# A minibinder against methylated-DNA--protein-cysteine methyltransferase

The target was methylated-DNA--protein-cysteine methyltransferase from Pseudomonadota.

Target sequence: MRAMTPLLRESLATPLGKLLVFSTADGRLAVVDWLDTLDRLPEARRAALAAAPPAAVASAAVAALRRYFDGDLQALDALDVDPQGSPLQQQVWTALRTIPPGRTCSYAELAERIGRAGSARAIGAAVGANPLLLVLPCHRVVGANGALTGYAAGLERKRWLLEHEGLLPRLAHGASGRATRLPR

Starting binder sequence: MTDDEKLEKKLLRALEDNKSKLSDSDYKFLKSKIEKLFASDDPDVWDEFWDLFNSGGKYGKILRFLADYKR

Here is the predicted structure of the unmutated complex.
Amino acid sequence: MRAMTPLLRESLATPLGKLLVFSTADGRLAVVDWLDTLDRLPEARRAALAAAPPAAVASAAVAALRRYFDGDLQALDALDVDPQGSPLQQQVWTALRTIPPGRTCSYAELAERIGRAGSARAIGAAVGANPLLLVLPCHRVVGANGALTGYAAGLERKRWLLEHEGLLPRLAHGASGRATRLPR
Amino acid sequence: MTDDEKLEKKLLRALEDNKSKLSDSDYKFLKSKIEKLFASDDPDVWDEFWDLFNSGGKYGKILRFLADYKR
């Protein structure tokens, strides 16, 4: 039973849909994902989430997430996380937190930051496996030429988050229907 | 062995172990995409793969399964 830490479930309405939050009893975050994209997670992880009872009291994590959506872009920085992953995944996910709101990083730049230049492909896979959306800010990782590329919860959410964080100069450019490339 | 070499071997091994669950065309498509990713230093090729990997469609789901595959 050592692989299945008991989790508590919470939810939060957001401009991007209903967000689900799963934490250990001592407050370490394990999963943050939208209700409609939760099926992207591996089956073993989904089974553990289905067993999670509701938290009796709103957590500091849900309060911080509410502040983030209200415009306090640094509200998530101090949250305790326990995403469970390989040593490489843990190293990559830790590095994601070093990308501040309003900034981006390419996969290759992320590889350089953690001293693994030449492993950008493996790092890209670790970025895509992120179980803690928003808190581990994989939405801030973009293509080398500024292309938004894919996002686990969908490209429309990624664009919204980058706009929310002040990266795009105006919503009118994103609303024109042309392919989005971030300025360099 | 580099992390990229480890990931390539993992993905290709997982694909082969699950070949019987895939159509021939799906198998060939996925194999081609995985091999192209690791054969190229072109960031546009990498971005194309990440778009597929993170998609909600059939291939995105399969690729994420392969990346998590054990044994």

Every structure and every change in binding described here was computed, not measured.

## Around the target's Arg121 and Gly150

The first mutant changed the binder's phenylalanine 38 to valine, aspartate 51 to glutamate and asparagine 54 to tryptophan. Phe38 had rested on target Arg121, Asp51 had hydrogen-bonded to the backbone of target Gly150, and Asn54 had touched target Gly150 and Tyr151. Predicted binding was weaker than for the starting design, which remained the baseline, the design to beat. Val38 and Glu51 only grazed their partners, while Trp54 lay against target Gly128 and Ala129. Any of these changes could have caused the loss.

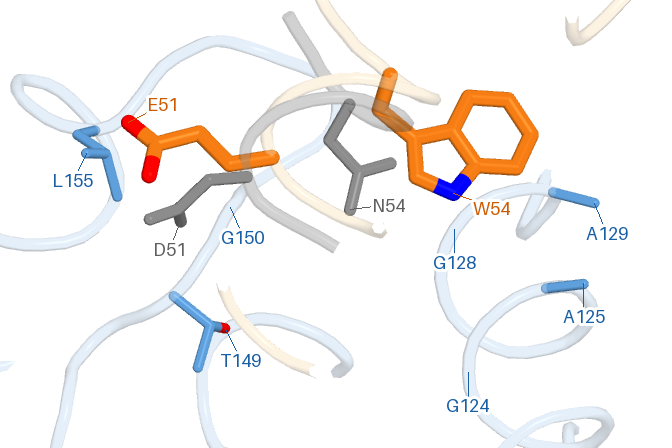
Binder asparagine 54 to tryptophan and aspartate 51 to glutamate near target Gly128, Ala129 and Gly150, with old side chains gray, new ones orange and target residues blue. Dashes in these pictures mark polar contacts in a single prediction; a bond that most other predictions lack is treated as absent in the text.

Next came glutamate 35 to lysine, leucine 37 to methionine and tryptophan 50 to leucine. Glu35 had made no lasting contact, Leu37 had met target Arg121, and Trp50 had covered target Tyr107, Arg121, Gly124 and Ala125. The model estimated that binding improved, and this mutant became the baseline. Lys35 stayed clear of the target, Met37 kept a backbone hydrogen bond to target Arg121, and Leu50 retained the tryptophan's partners except Ala125. Binder Asp51 also reached target Arg178. Leucine may have fitted more comfortably than a bulky ring, although no edit was tested alone.

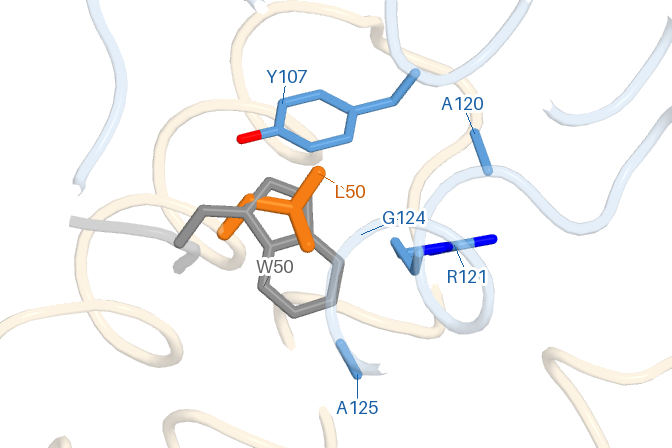
Binder tryptophan 50 to leucine beside target Tyr107, Arg121, Gly124 and Ala125.

In the binder's second helix, phenylalanine 38 to tryptophan was paired with alanine 39 to leucine. Phe38 had held target Arg121 through packing and a backbone hydrogen bond, while Ala39 had only brushed it. The binder was predicted to engage the target less readily, so the baseline stood. Trp38 still touched the arginine but lacked the hydrogen bond, Leu39 found no steady partner, and binder Asp51 lost its salt bridge to target Arg178. The added bulk apparently bought no useful contact.

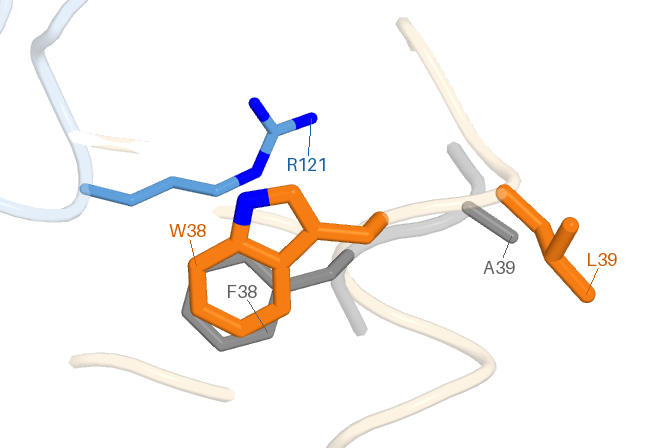
Binder phenylalanine 38 to tryptophan and alanine 39 to leucine beside target Arg121.

## The binder's first and third helices

Leucine 7 to isoleucine altered a first-helix residue that sat against target Ala122. According to the model, this probably lowered affinity, and the edit was dropped. Ile7 touched the same alanine, so the contacts did not explain the loss. Isoleucine branches closer to the backbone, which may have suited the helix less well.

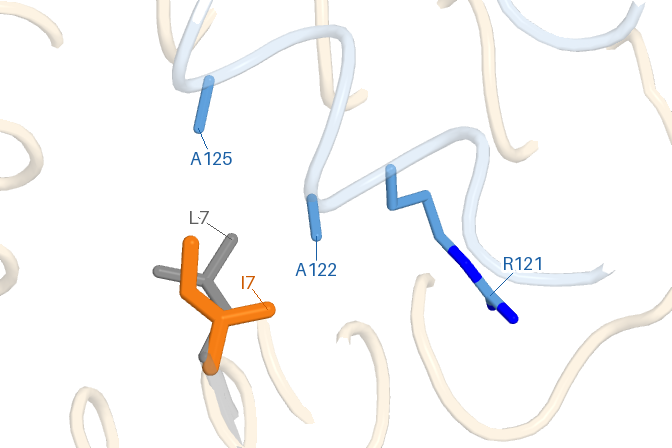
Binder leucine 7 to isoleucine near target Arg121, Ala122 and Ala125.

A third-helix mutant combined aspartate 51 to asparagine, phenylalanine 53 to leucine and asparagine 54 to glutamate. Asp51 had engaged target Gly150 and Arg178, Phe53 had touched target Ala125, and Asn54 had hydrogen-bonded to the backbone of target Gly124 and Ala152. The mutant showed a loss in predicted affinity and was set aside. Asn51 kept the Gly150 bond but not the salt bridge, and Leu53 kept its partner. Glu54 traded target Gly124 for Gly128, and binder Arg64 reached target Arg40. The new contacts seemingly did not repay what was disturbed.

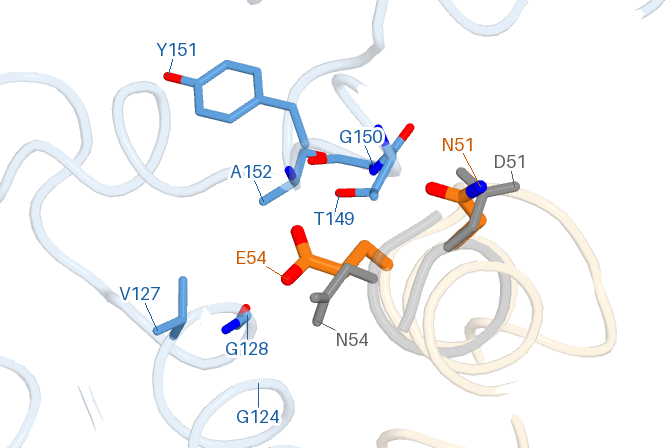
Binder asparagine 54 to glutamate and aspartate 51 to asparagine near target Gly124, Gly128, Gly150 and Ala152.

Phenylalanine 38 to tyrosine and asparagine 54 to glutamine replaced the residues facing target Arg121 and Gly124, respectively. The prediction made this pair a loser for binding, and neither edit was kept. Tyr38 hardly reached the arginine, whereas Gln54 preserved the Gly124 bond and added one to target Tyr107. Contacts with target Ala120 and Arg178 disappeared elsewhere. A poorer fit around the target's Arg121 may have outweighed the new hydrogen bond.

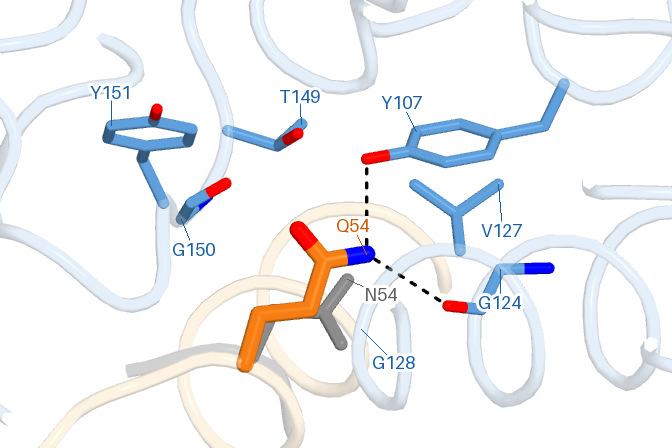
Binder asparagine 54 to glutamine among target Tyr107, Gly124, Gly128 and Gly150.

Another mutant joined leucine 7 to valine with aspartate 51 to asparagine. Leu7 had leaned on target Ala122, and Asp51 on target Gly150 and Arg178. Modelled binding was far weaker than in the baseline, which stayed. Val7 still met the alanine, but Asn51 only skimmed the glycine. Binder Asp3 left target Leu88 and binder Asn54 lost its bond to target Gly124, although binder Asp41 regained a salt bridge to target Arg121. Such scattered changes suggested that the whole binder had shifted.

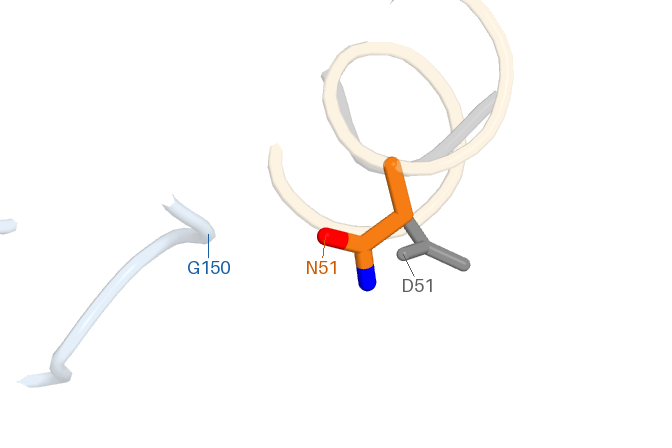
Binder aspartate 51 to asparagine near target Gly150, with the old binder laid onto the new pose.

Tryptophan 46 to methionine, aspartate 47 to leucine and phenylalanine 53 to leucine came together. Trp46 had touched target Ala120 and Arg121, Asp47 had met target Gly143, Ala144 and Thr149, and Phe53 had touched target Ala125. The model estimated that binding was about unchanged, and the baseline was retained. The new residues kept most of those partners, giving up Ala120 and a hydrogen bond to Ala144, while binder Asp51 lost target Arg178. These positions seemed tolerant, though opposing effects could have cancelled.

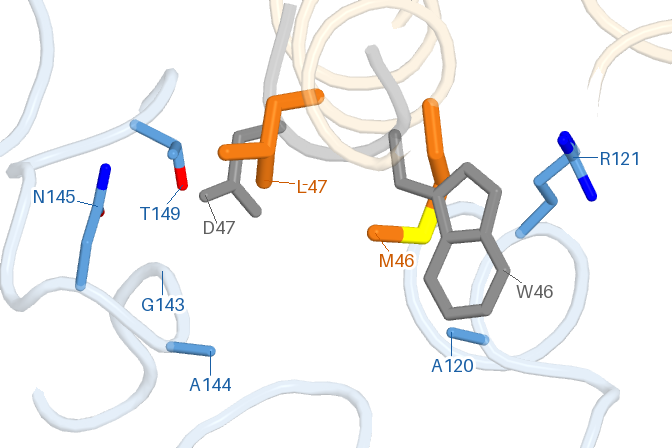
Binder aspartate 47 to leucine and tryptophan 46 to methionine near target Arg121, Gly143 and Thr149.

Asparagine 54 to aspartate changed a residue that had touched target Gly150 and bonded to the backbone of target Gly124 and Ala152. The mutant was expected to bind less readily and was discarded. Asp54 made only glancing contacts, and binder Asp51 again lost target Arg178. Aspartate resembles asparagine in shape, but its charged side chain cannot donate a hydrogen bond, a likely handicap beside backbone carbonyls.

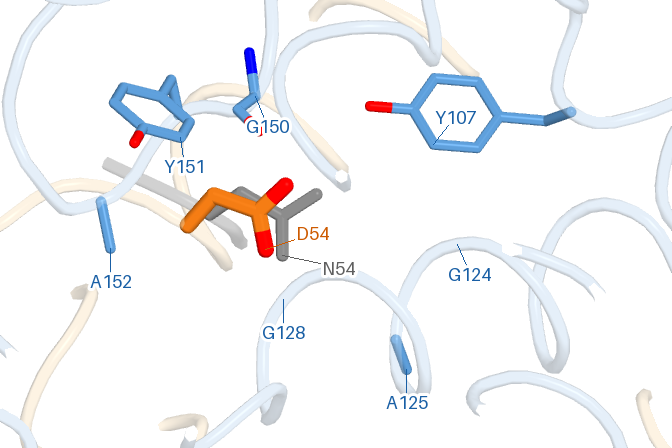
Binder asparagine 54 to aspartate near target Gly124, Gly128 and Gly150.

## Side chains facing the target's Arg121 and Thr149

Tryptophan 46 to glutamate replaced the ring lying against target Ala120 and Arg121. According to the model, this probably raised affinity, and the mutant became the baseline. Glu46 still lay along the arginine and now formed a salt bridge with it, a plausible source of the gain, as was shedding the large ring. Binder Asp51 lost target Arg178 here too, so that contact appeared dispensable.

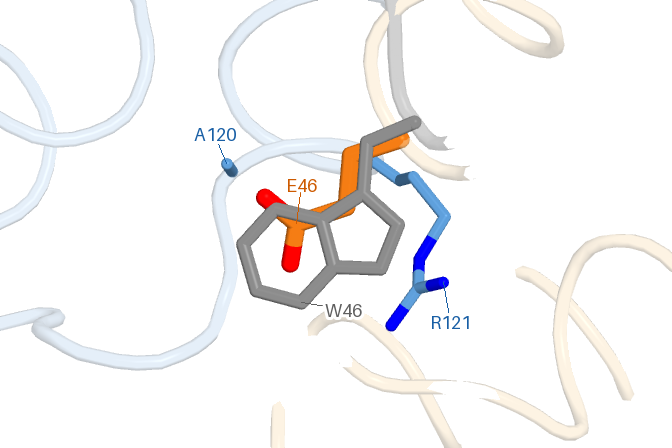
Binder tryptophan 46 to glutamate beside target Ala120 and Arg121.

Glutamate 46 to isoleucine then came with glycine 57 to serine. Glu46 had paired with target Arg121, while Gly57, in a loop, had no regular target partner. The mutant showed a gain in predicted affinity, and both edits entered the baseline. Ile46 nestled against the arginine without a salt bridge, and Ser57 stayed off the interface. Nonpolar contact with the arginine's hydrocarbon stem may have served as well as charge, or serine may have steadied the loop.

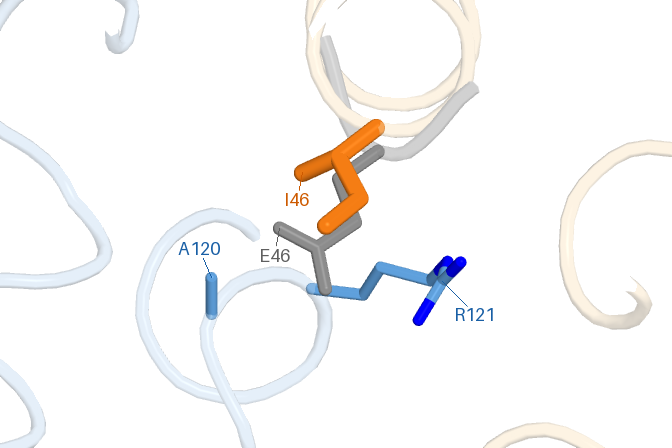
Binder glutamate 46 to isoleucine beside target Ala120 and Arg121.

The next mutant carried serine 40 to glycine, isoleucine 46 to aspartate and aspartate 51 to asparagine. The Ser40 backbone and Ile46 had contacted target Arg121, and Asp51 had met target Thr149 and Gly150. This set was a heavy loser for predicted binding and was rejected. Those contacts all survived, and Asp46 formed a salt bridge to the arginine while binder Asp41 lost its own. The contacts hardly explained so large a drop, but a looser loop or the missing charge at position 51 may have contributed.

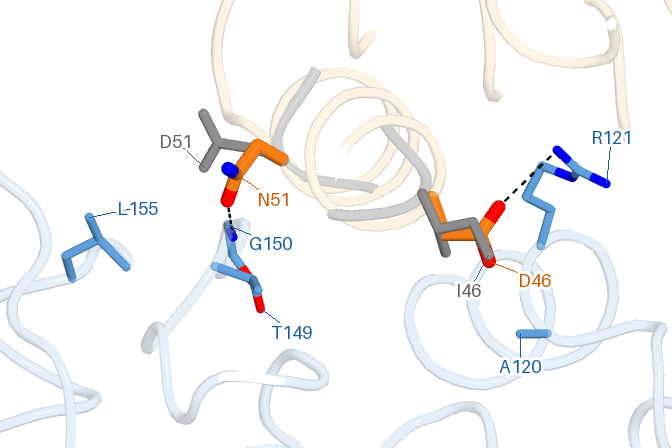
Binder aspartate 51 to asparagine and isoleucine 46 to aspartate near target Arg121, Thr149 and Gly150.

Leucine 50 to tyrosine changed the residue seated among target Tyr107, Arg121 and Gly124. Computed binding was weaker than in the baseline, so leucine stayed. Tyr50 reached target Thr149 and hydrogen-bonded to the backbone of target Ala120, but left the arginine. Together with the earlier replacement of tryptophan, this suggested that the site preferred a compact aliphatic side chain.

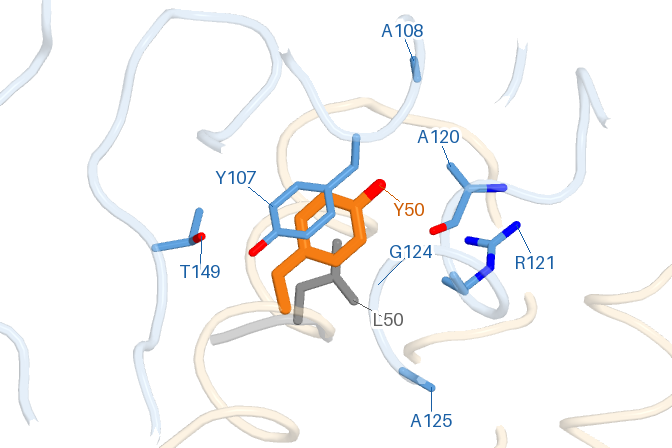
Binder leucine 50 to tyrosine among target Tyr107, Ala120, Arg121 and Thr149.

Methionine 37 to valine, phenylalanine 49 to glutamate and phenylalanine 53 to tryptophan followed. The Met37 backbone and Phe49 had contacted target Arg121, and Phe53 had touched target Ala125. The model estimated that binding fell sharply, and the baseline held. Val37 and Trp53 kept their partners, but Glu49 lost touch with the target, and binder Asp47 and Asn54 slipped off target Thr149 and Gly150. Putting a charge in place of Phe49 may have disrupted packing, though that edit was not isolated.

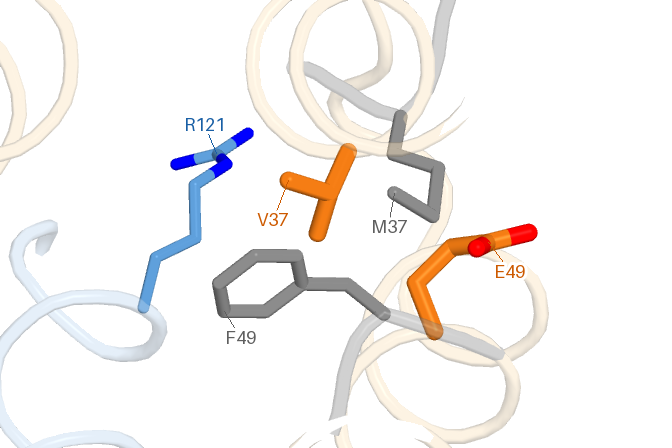
Binder methionine 37 to valine and phenylalanine 49 to glutamate beside target Arg121.

Aspartate 4 to isoleucine was combined with aspartate 47 to tryptophan and aspartate 51 to lysine. Asp4 had formed a salt bridge with target Arg121 and hydrogen bonds with target Ser119, Arg121 and Ala122. Asp47 had touched target Gly143 and Thr149, and Asp51 target Thr149 and Gly150. The mutant showed a large loss in predicted affinity and was not kept. It could not be placed reliably on the target, so its contacts were unknown. Removing acids and adding a lysine probably suited this arginine-bearing surface poorly.

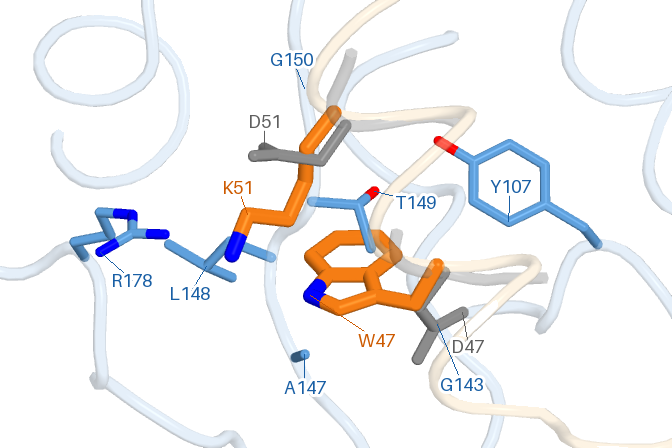
Binder aspartate 47 to tryptophan and aspartate 51 to lysine near target Gly143, Thr149, Gly150 and Arg178, with the mutant laid onto the earlier design's pose.

## The whole interface

The best design carried glutamate 35 to lysine, leucine 37 to methionine, tryptophan 46 to isoleucine, tryptophan 50 to leucine and glycine 57 to serine. Its interface was modelled with confidence, and its predicted binding was far better than that of the starting design.

Final binder sequence: MTDDEKLEKKLLRALEDNKSKLSDSDYKFLKSKIKKMFASDDPDVIDEFLDLFNSGSKYGKILRFLADYKR

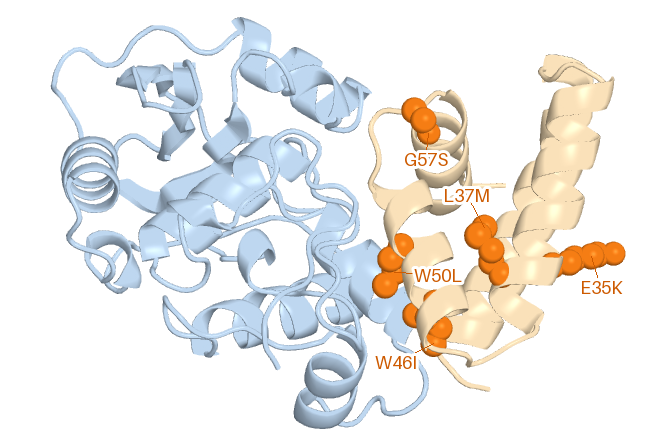
The final complex, with the target pale blue, the binder pale orange and side chains that differ from the start as orange spheres.

The predictions favored a binder that surrounded target Arg121 with mixed chemistry: acids at binder positions 4 and 41, backbone hydrogen bonds from 37 and 40, and nonpolar packing from Phe38, Ile46, Phe49 and Leu50. Position 46 did not require a charge. In the binder's first helix, Asp3 paired with target Arg116, and leucine at 7 was preferred against target Ala122. Along the target backbone at Gly150 and Gly124, the favored design kept the short polar side chains of Asp51 and Asn54. Every mutant that altered either fared worse, although position 51 was never changed alone.

The predictions argued against isoleucine at 7, a large aromatic at 50 and aspartate at 54. With less certainty, because the edits came in groups, they also discouraged valine at 7, replacing Phe38, putting a charge at 49 and stripping acids from the binder's interface.